The target is a DUF3509 domain-containing protein: MERICSLLNEALTPYQTHLGTADPSGNRQLTVHDPLSGITLRRTVSERQLQEQRLLIDLVDGLHRDLQIAEGRLQPCVIAALQHRQQPQGTFA

The starting nanobody, numbered sequentially: QLQLVESGGGLVQAGGSMRLSCAASRNVIFDAMGWHRQAPGKQRELVAKISRFGTNYADSVKGRFTISRDNTKNTVYLQMNSLKVEDTAVYYCAAYRAGDNRVYWGQGTQVTVSS

The two are predicted to dock like this:
């Protein structure tokens, strides 16, 4: 698991990433934070997503897209994605 | 140790343009770079950010300000057009370096927009 955390940190640099502890179903909370903007994304990730290379690559690619949305390019999509968590938008819009 | 030095600030009339520069003492290709500003009595706020993932702007400056960088010179720029009196502030260059887990700040440059 430490190796997976290091890979995520490198793939998502310069964002800060944190991978929480596993719940009873093996799921973990992945947090991605930008210290300059204050934007924070949170995602529940499965053990399979972290262990299977194709799924891990898909996870990282999806996070890159979501970060671009959260940074204000497509506000309506960001609002829909965050619907049941009252996050400040974390963006400048 | 990463050092950041801002330049280009000064006095400008409303509606005018100004370009700020931020020279970094080290390569910053993999860093997030940004401009923050602080008006008197207000909290410092992010104005613009650039990273390998793209750019982001505060709503108050979208369409008027452009952040860019020249990686060969380790320099980040803020082009400010259509300046307003409310843009008056000290502008700070900032860099977040993930390997250091630290935000580095410049000393700031004053921008004053007169009516």

All structures and binding outcomes here are computed rather than measured.

## Variant 1: R97S

What does replacing a CDR3 arginine with serine do?

Prediction: R97S ranks far higher and becomes the current lead. The starting nanobody has no reliable placement on the target. S97 makes no consistent contact, so its contacts leave the gain unexplained.

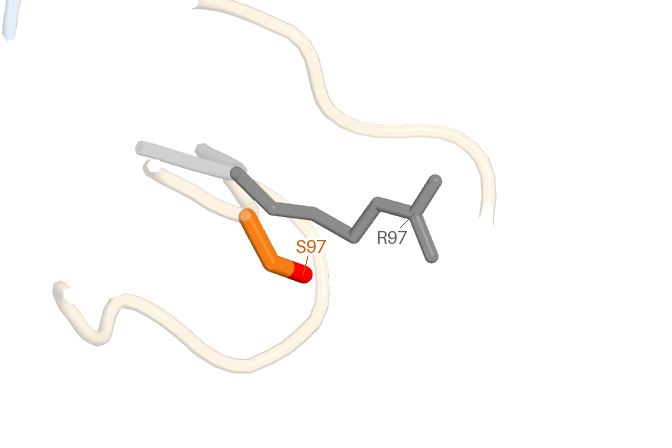
R97S, old side chain gray and new orange, with no target residues (otherwise blue) near enough to draw. These views use one predicted model apiece and draw its polar contacts as dashes; only those that persist from model to model count as bonds in the text.

## Variant 2: F53H

Can histidine replace phenylalanine in CDR2?

Prediction: F53H ranks lower. F53 rests against target L12, P14, Y15 and H64, its backbone hydrogen-bonding to R73. Histidine hydrogen-bonds to the target's L12 and T13 backbone but packs against only Y15 and H64, suggesting that the new bonds cannot repay the lost nonpolar contact.

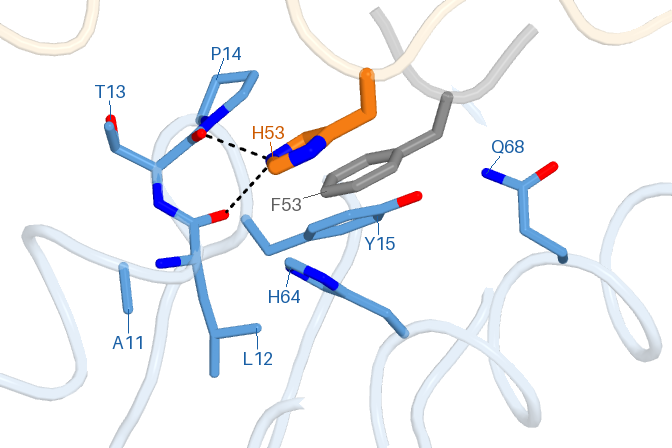
F53H beside target L12, T13, Y15 and H64.

## Variant 3: A32P+S51D+S97R

What if proline and aspartate accompany a restored R97?

Prediction: A32P+S51D+S97R is expected to be very damaging, leaving no dependable binding geometry. The lead's small A32 and S51 both touch target P14, and A32 also meets L36. Rigidity or charge may fit poorly there, but no substitution is isolated.

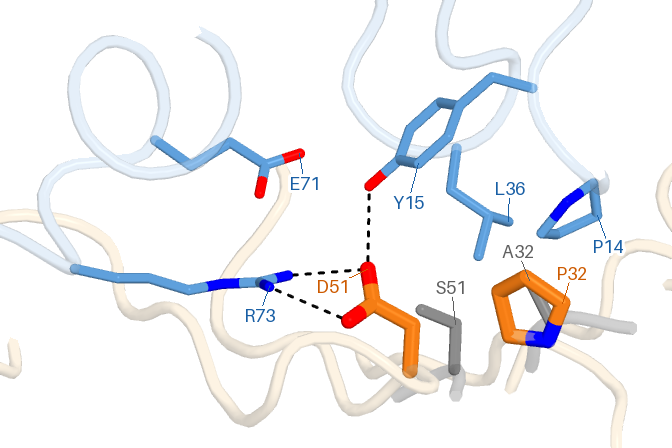
S51D and A32P near target P14, Y15 and L36.

## Variant 4: F53E+N56D+Y96W

How do two acids and a larger ring fare?

Prediction: F53E+N56D+Y96W ranks far lower and cannot be placed reliably. In the lead, N56 contacts target E71 and R73, while Y96 lies against P14, Q16, P35 and L36. Acids plausibly suit neither E71's neighborhood nor the nonpolar patch around binder position 53.

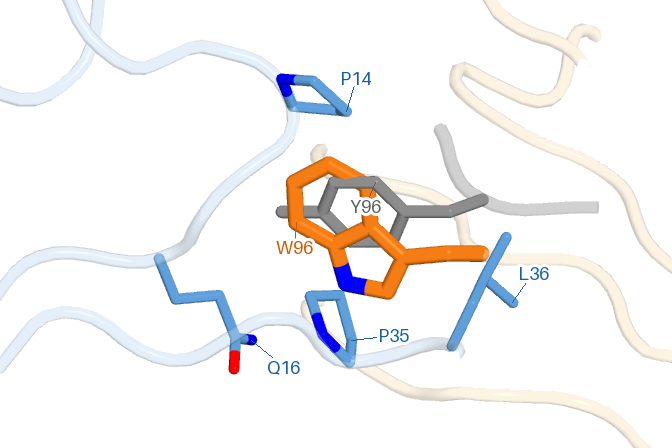
Y96W beside target P14, Q16, P35 and L36.

## Variant 5: R52G+F53M+N101G

What about two glycines and a methionine?

Prediction: R52G+F53M+N101G is modelled to bind much worse, with no settled orientation. Binder R52 ordinarily hydrogen-bonds to the target backbone at E10, A11 and T13, and binder N101 to Q16. Glycine lacks a side chain for such bonds, though methionine may share the blame.

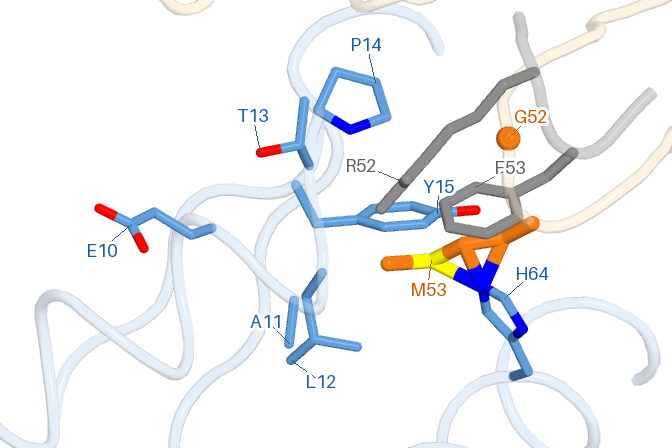
F53M and R52G near target E10 through Y15 and H64.

## Variant 6: F53W

Does a larger aromatic ring matter at position 53?

Prediction: F53W is computed to be neutral and is not kept. Tryptophan retains packing with target Y15 and H64 and hydrogen-bonds to T13's backbone, perhaps offsetting lost contacts with L12, P14 and R73.

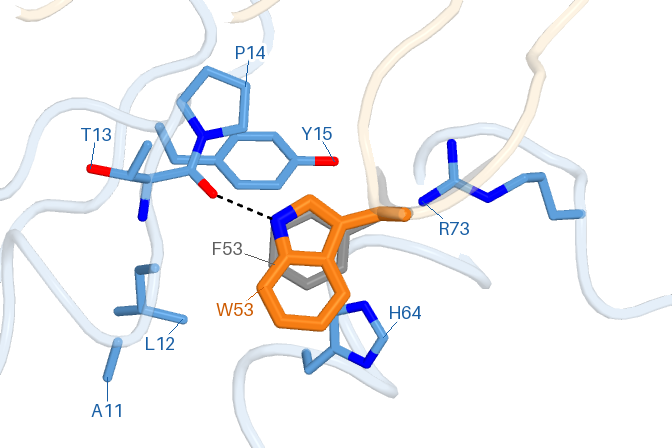
F53W beside target T13, Y15 and H64.

## Variant 7: F53Q+N56E+Y96K

Can polar and charged side chains serve at these three positions?

Prediction: F53Q+N56E+Y96K ranks far lower, and no convincing complex emerges. Both binder rings contacting target P14 disappear, and an acid replaces the asparagine beside target E71. Lost packing and repulsion could each contribute.

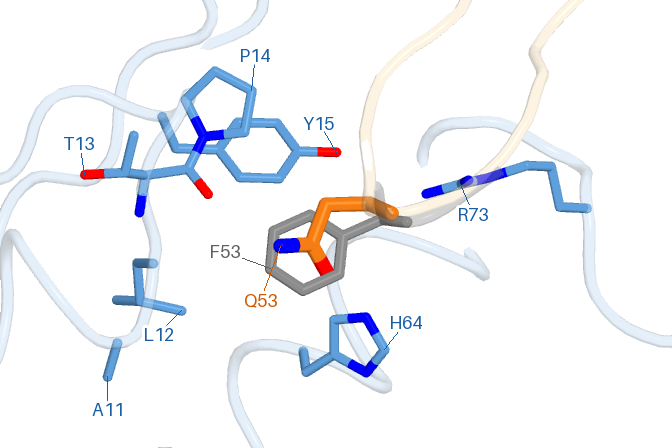
F53Q overlaid on the earlier pose, near target P14, Y15 and H64.

## Variant 8: F30N+F53W+N56T

What happens when tryptophan returns with two polar substitutions?

Prediction: F30N+F53W+N56T is expected to boost binding and becomes the current lead. N30 grazes target P14, where F30 had no steady partner. W53 packs against target Y15 and H64, bonding to T13 and R73. T56 hydrogen-bonds to target E71, replacing N56's bond to that residue's backbone.

Binder H36 and A98 gain packing against target L36 and P14, respectively, while R52 loses its bonds to the target backbone. Since F53W alone is predicted neutral, the gain probably needs at least one companion.

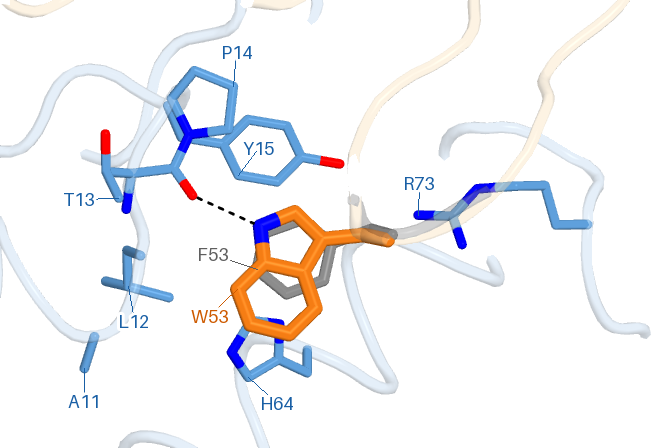
F53W among target T13, Y15, H64 and R73.

## Variant 9: Y96L

Can leucine stand in for this CDR3 tyrosine?

Prediction: Y96L ranks lower. Leucine still meets target P14, P35 and L36 and adds Y15, but forfeits tyrosine's packing and hydrogen bond with Q16. Binder A32 and S51 also lose packing, despite gains elsewhere. Greasiness alone seems insufficient here.

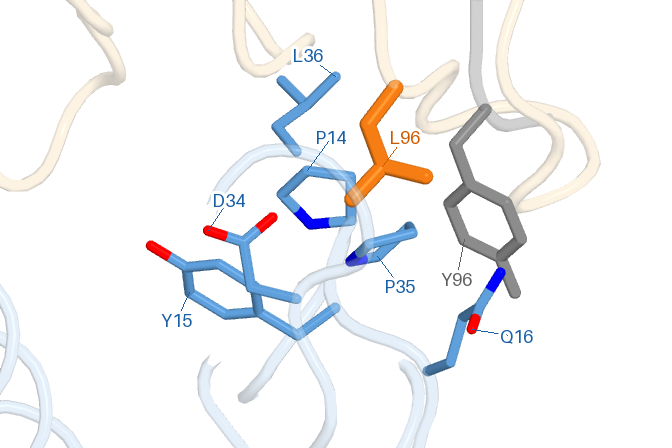
Y96L beside target P14, Q16, P35 and L36.

## Variant 10: A32G+T55P+T56N

What follows from introducing glycine and proline while restoring N56?

Prediction: A32G+T55P+T56N is modelled as strongly deleterious. Without alanine's methyl, G32 only skims target P14 and L36. P55 loses threonine's faint touch on target R73, and N56 contacts E71 without a hydrogen bond. These losses may add up.

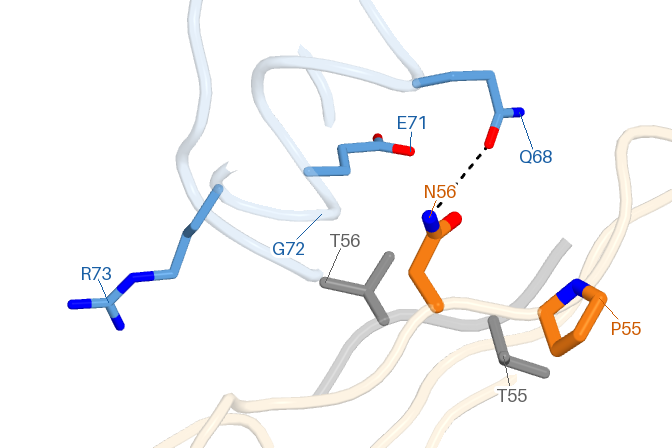
T56N and T55P near target Q68, E71 and R73.

## Variant 11: W53I+G54D+T55D

How does CDR2 take isoleucine and two aspartates?

Prediction: W53I+G54D+T55D ranks far lower, with no reliable placement. The lead's G54 and T55 brush target R73, which might attract acids, but acidic E71 is also nearby. Removing the ring that meets target Y15 and H64 may matter too.

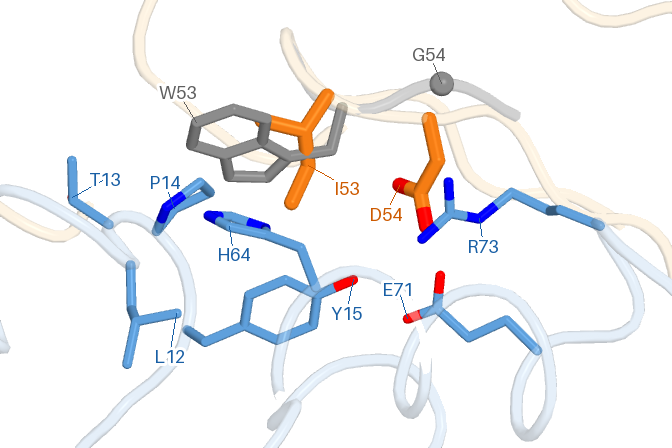
W53I and G54D overlaid on the earlier pose, near target Y15, H64, E71 and R73.

## Variant 12: A32G+T56N+G99S

What if G32 and N56 come with a CDR3 serine?

Prediction: A32G+T56N+G99S is expected to diminish binding sharply. N56 trades the hydrogen bond with target E71 for one with Q68, and G32 scarcely reaches target L36. Position 99 still has no steady partner. Binder H36, K49 and S51 lose packing, which apparently outweighs gains elsewhere.

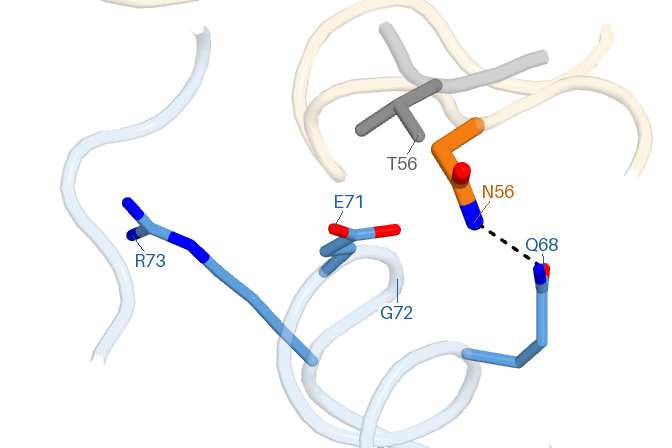
T56N beside target Q68, E71 and R73.

## Variant 13: N30M

Does methionine in CDR1 make a difference?

Prediction: N30M is modelled as tolerated, and the current lead stays. Methionine only grazes target T13 and P14, much as asparagine grazes P14, suggesting a peripheral position. New contacts between binder R52 and target T13 bring no evident advantage.

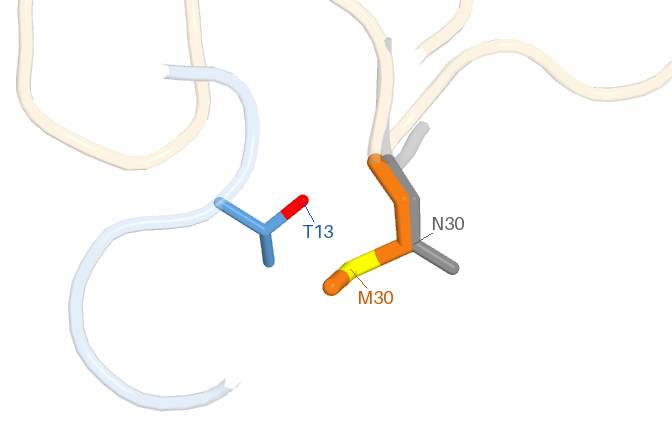
N30M near target T13, with the old binder overlaid on the new pose.

## Variant 14: N30A+W53S+V103M

What comes of shrinking two side chains and lengthening another?

Prediction: N30A+W53S+V103M ranks far lower. A30 stays peripheral and M103 improves packing against target P35 and L36, but S53 hardly reaches Y15 and loses H64. Binder K49, Y96 and A98 also shed contacts. The missing ring is a likely, though unisolated, cause.

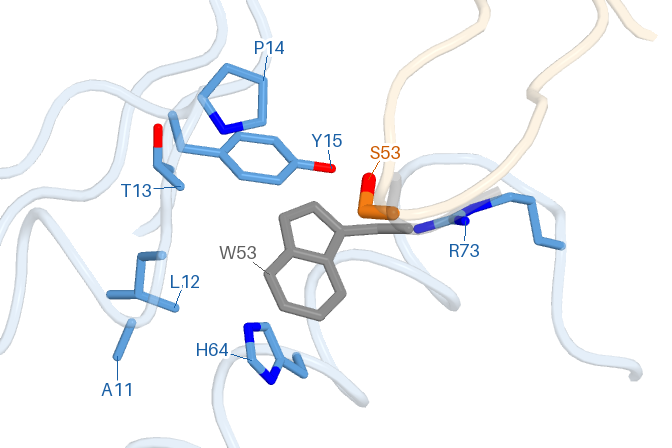
W53S beside target Y15, H64 and R73.

## Variant 15: A32V

How does valine compare with alanine at position 32?

Prediction: A32V is computed to be severely damaging, leaving the binding geometry unresolved. Alanine's methyl nestles against target P14 and L36, where a branched side chain probably lacks room.

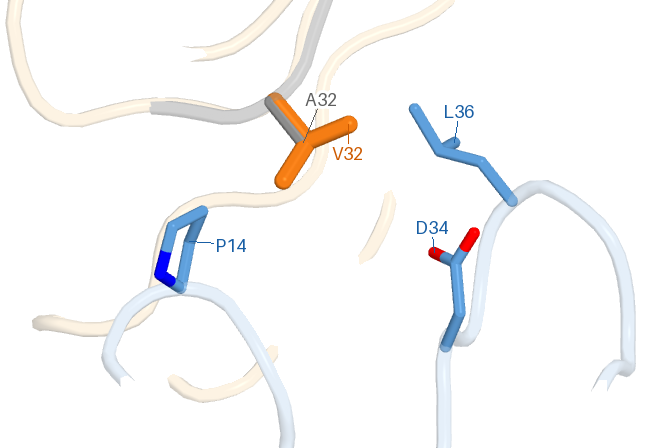
A32V overlaid on the earlier pose, near target P14, D34 and L36.

## Variant 16: N101V

What does valine do at CDR3 position 101?

Prediction: N101V is expected to bind far worse. Asparagine hydrogen-bonds to target Q16, whereas nonpolar valine finds no lasting contact. That polar pairing appears important in this arrangement.

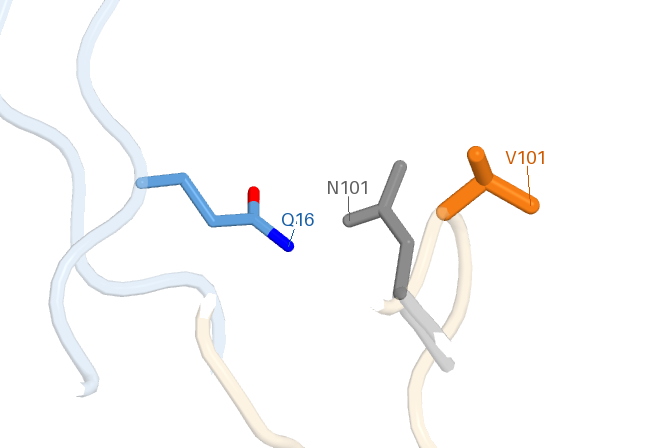
N101V beside target Q16.

## Variant 17: S51E+T55P+S97R

What if glutamate and proline enter CDR2 as R97 returns?

Prediction: S51E+T55P+S97R is modelled as beneficial and becomes the current lead. The nanobody shifts on the target. Where S51 touched target P14, E51 packs against and hydrogen-bonds to Y15, despite nearby acidic D34. P55 exchanges a faint target R73 contact for a backbone hydrogen bond with Q68, and R97 merely brushes P14.

Framework R44 and E45 now reach target I79 and R73, while binder A32 and K49 leave L36. P55 and R97 also occur in lower-ranking variants, so context seems to matter, and no substitution earns sole credit.

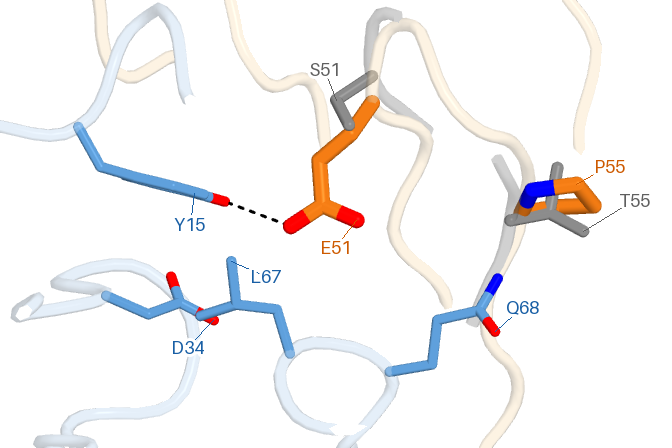
S51E and T55P near target Y15, D34, L67 and Q68, with the old binder overlaid on the new pose.

## What the predictions favor

The best design carries F30N+S51E+F53W+T55P+N56T, with position 97 back to arginine, and ranks far above the start: QLQLVESGGGLVQAGGSMRLSCAASRNVINDAMGWHRQAPGKQRELVAKIERWGPTYADSVKGRFTISRDNTKNTVYLQMNSLKVEDTAVYYCAAYRAGDNRVYWGQGTQVTVSS

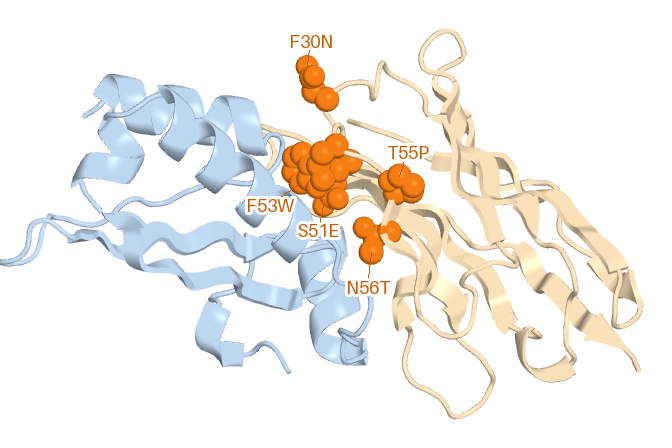
The final complex, target pale blue and binder pale orange, with side chains differing from the start as orange spheres.

The predictions favor two aromatic anchors. Binder position 53 suits phenylalanine or tryptophan, with W53 ending against target L12, Y15, H64, L67 and Q68. Binder Y96 covers target P14, Y15, P35 and L36, and position 32 prefers alanine beside P14.

Polar contacts surround this core: binder E51 bonds to target Y15, while binder K49 and E45 form salt bridges with target D34 and R73. Binder T56 rests against target Q68 and I69, and framework H36, L46 and W105 extend the packing.

The predictions disfavor histidine at 53, leucine at 96, and valine at 32 or 101, although these comparisons precede the shift. On evidence from combined substitutions only, they also argue against nonaromatic residues at 53, glycine or proline at 32, and acids at 54 through 56.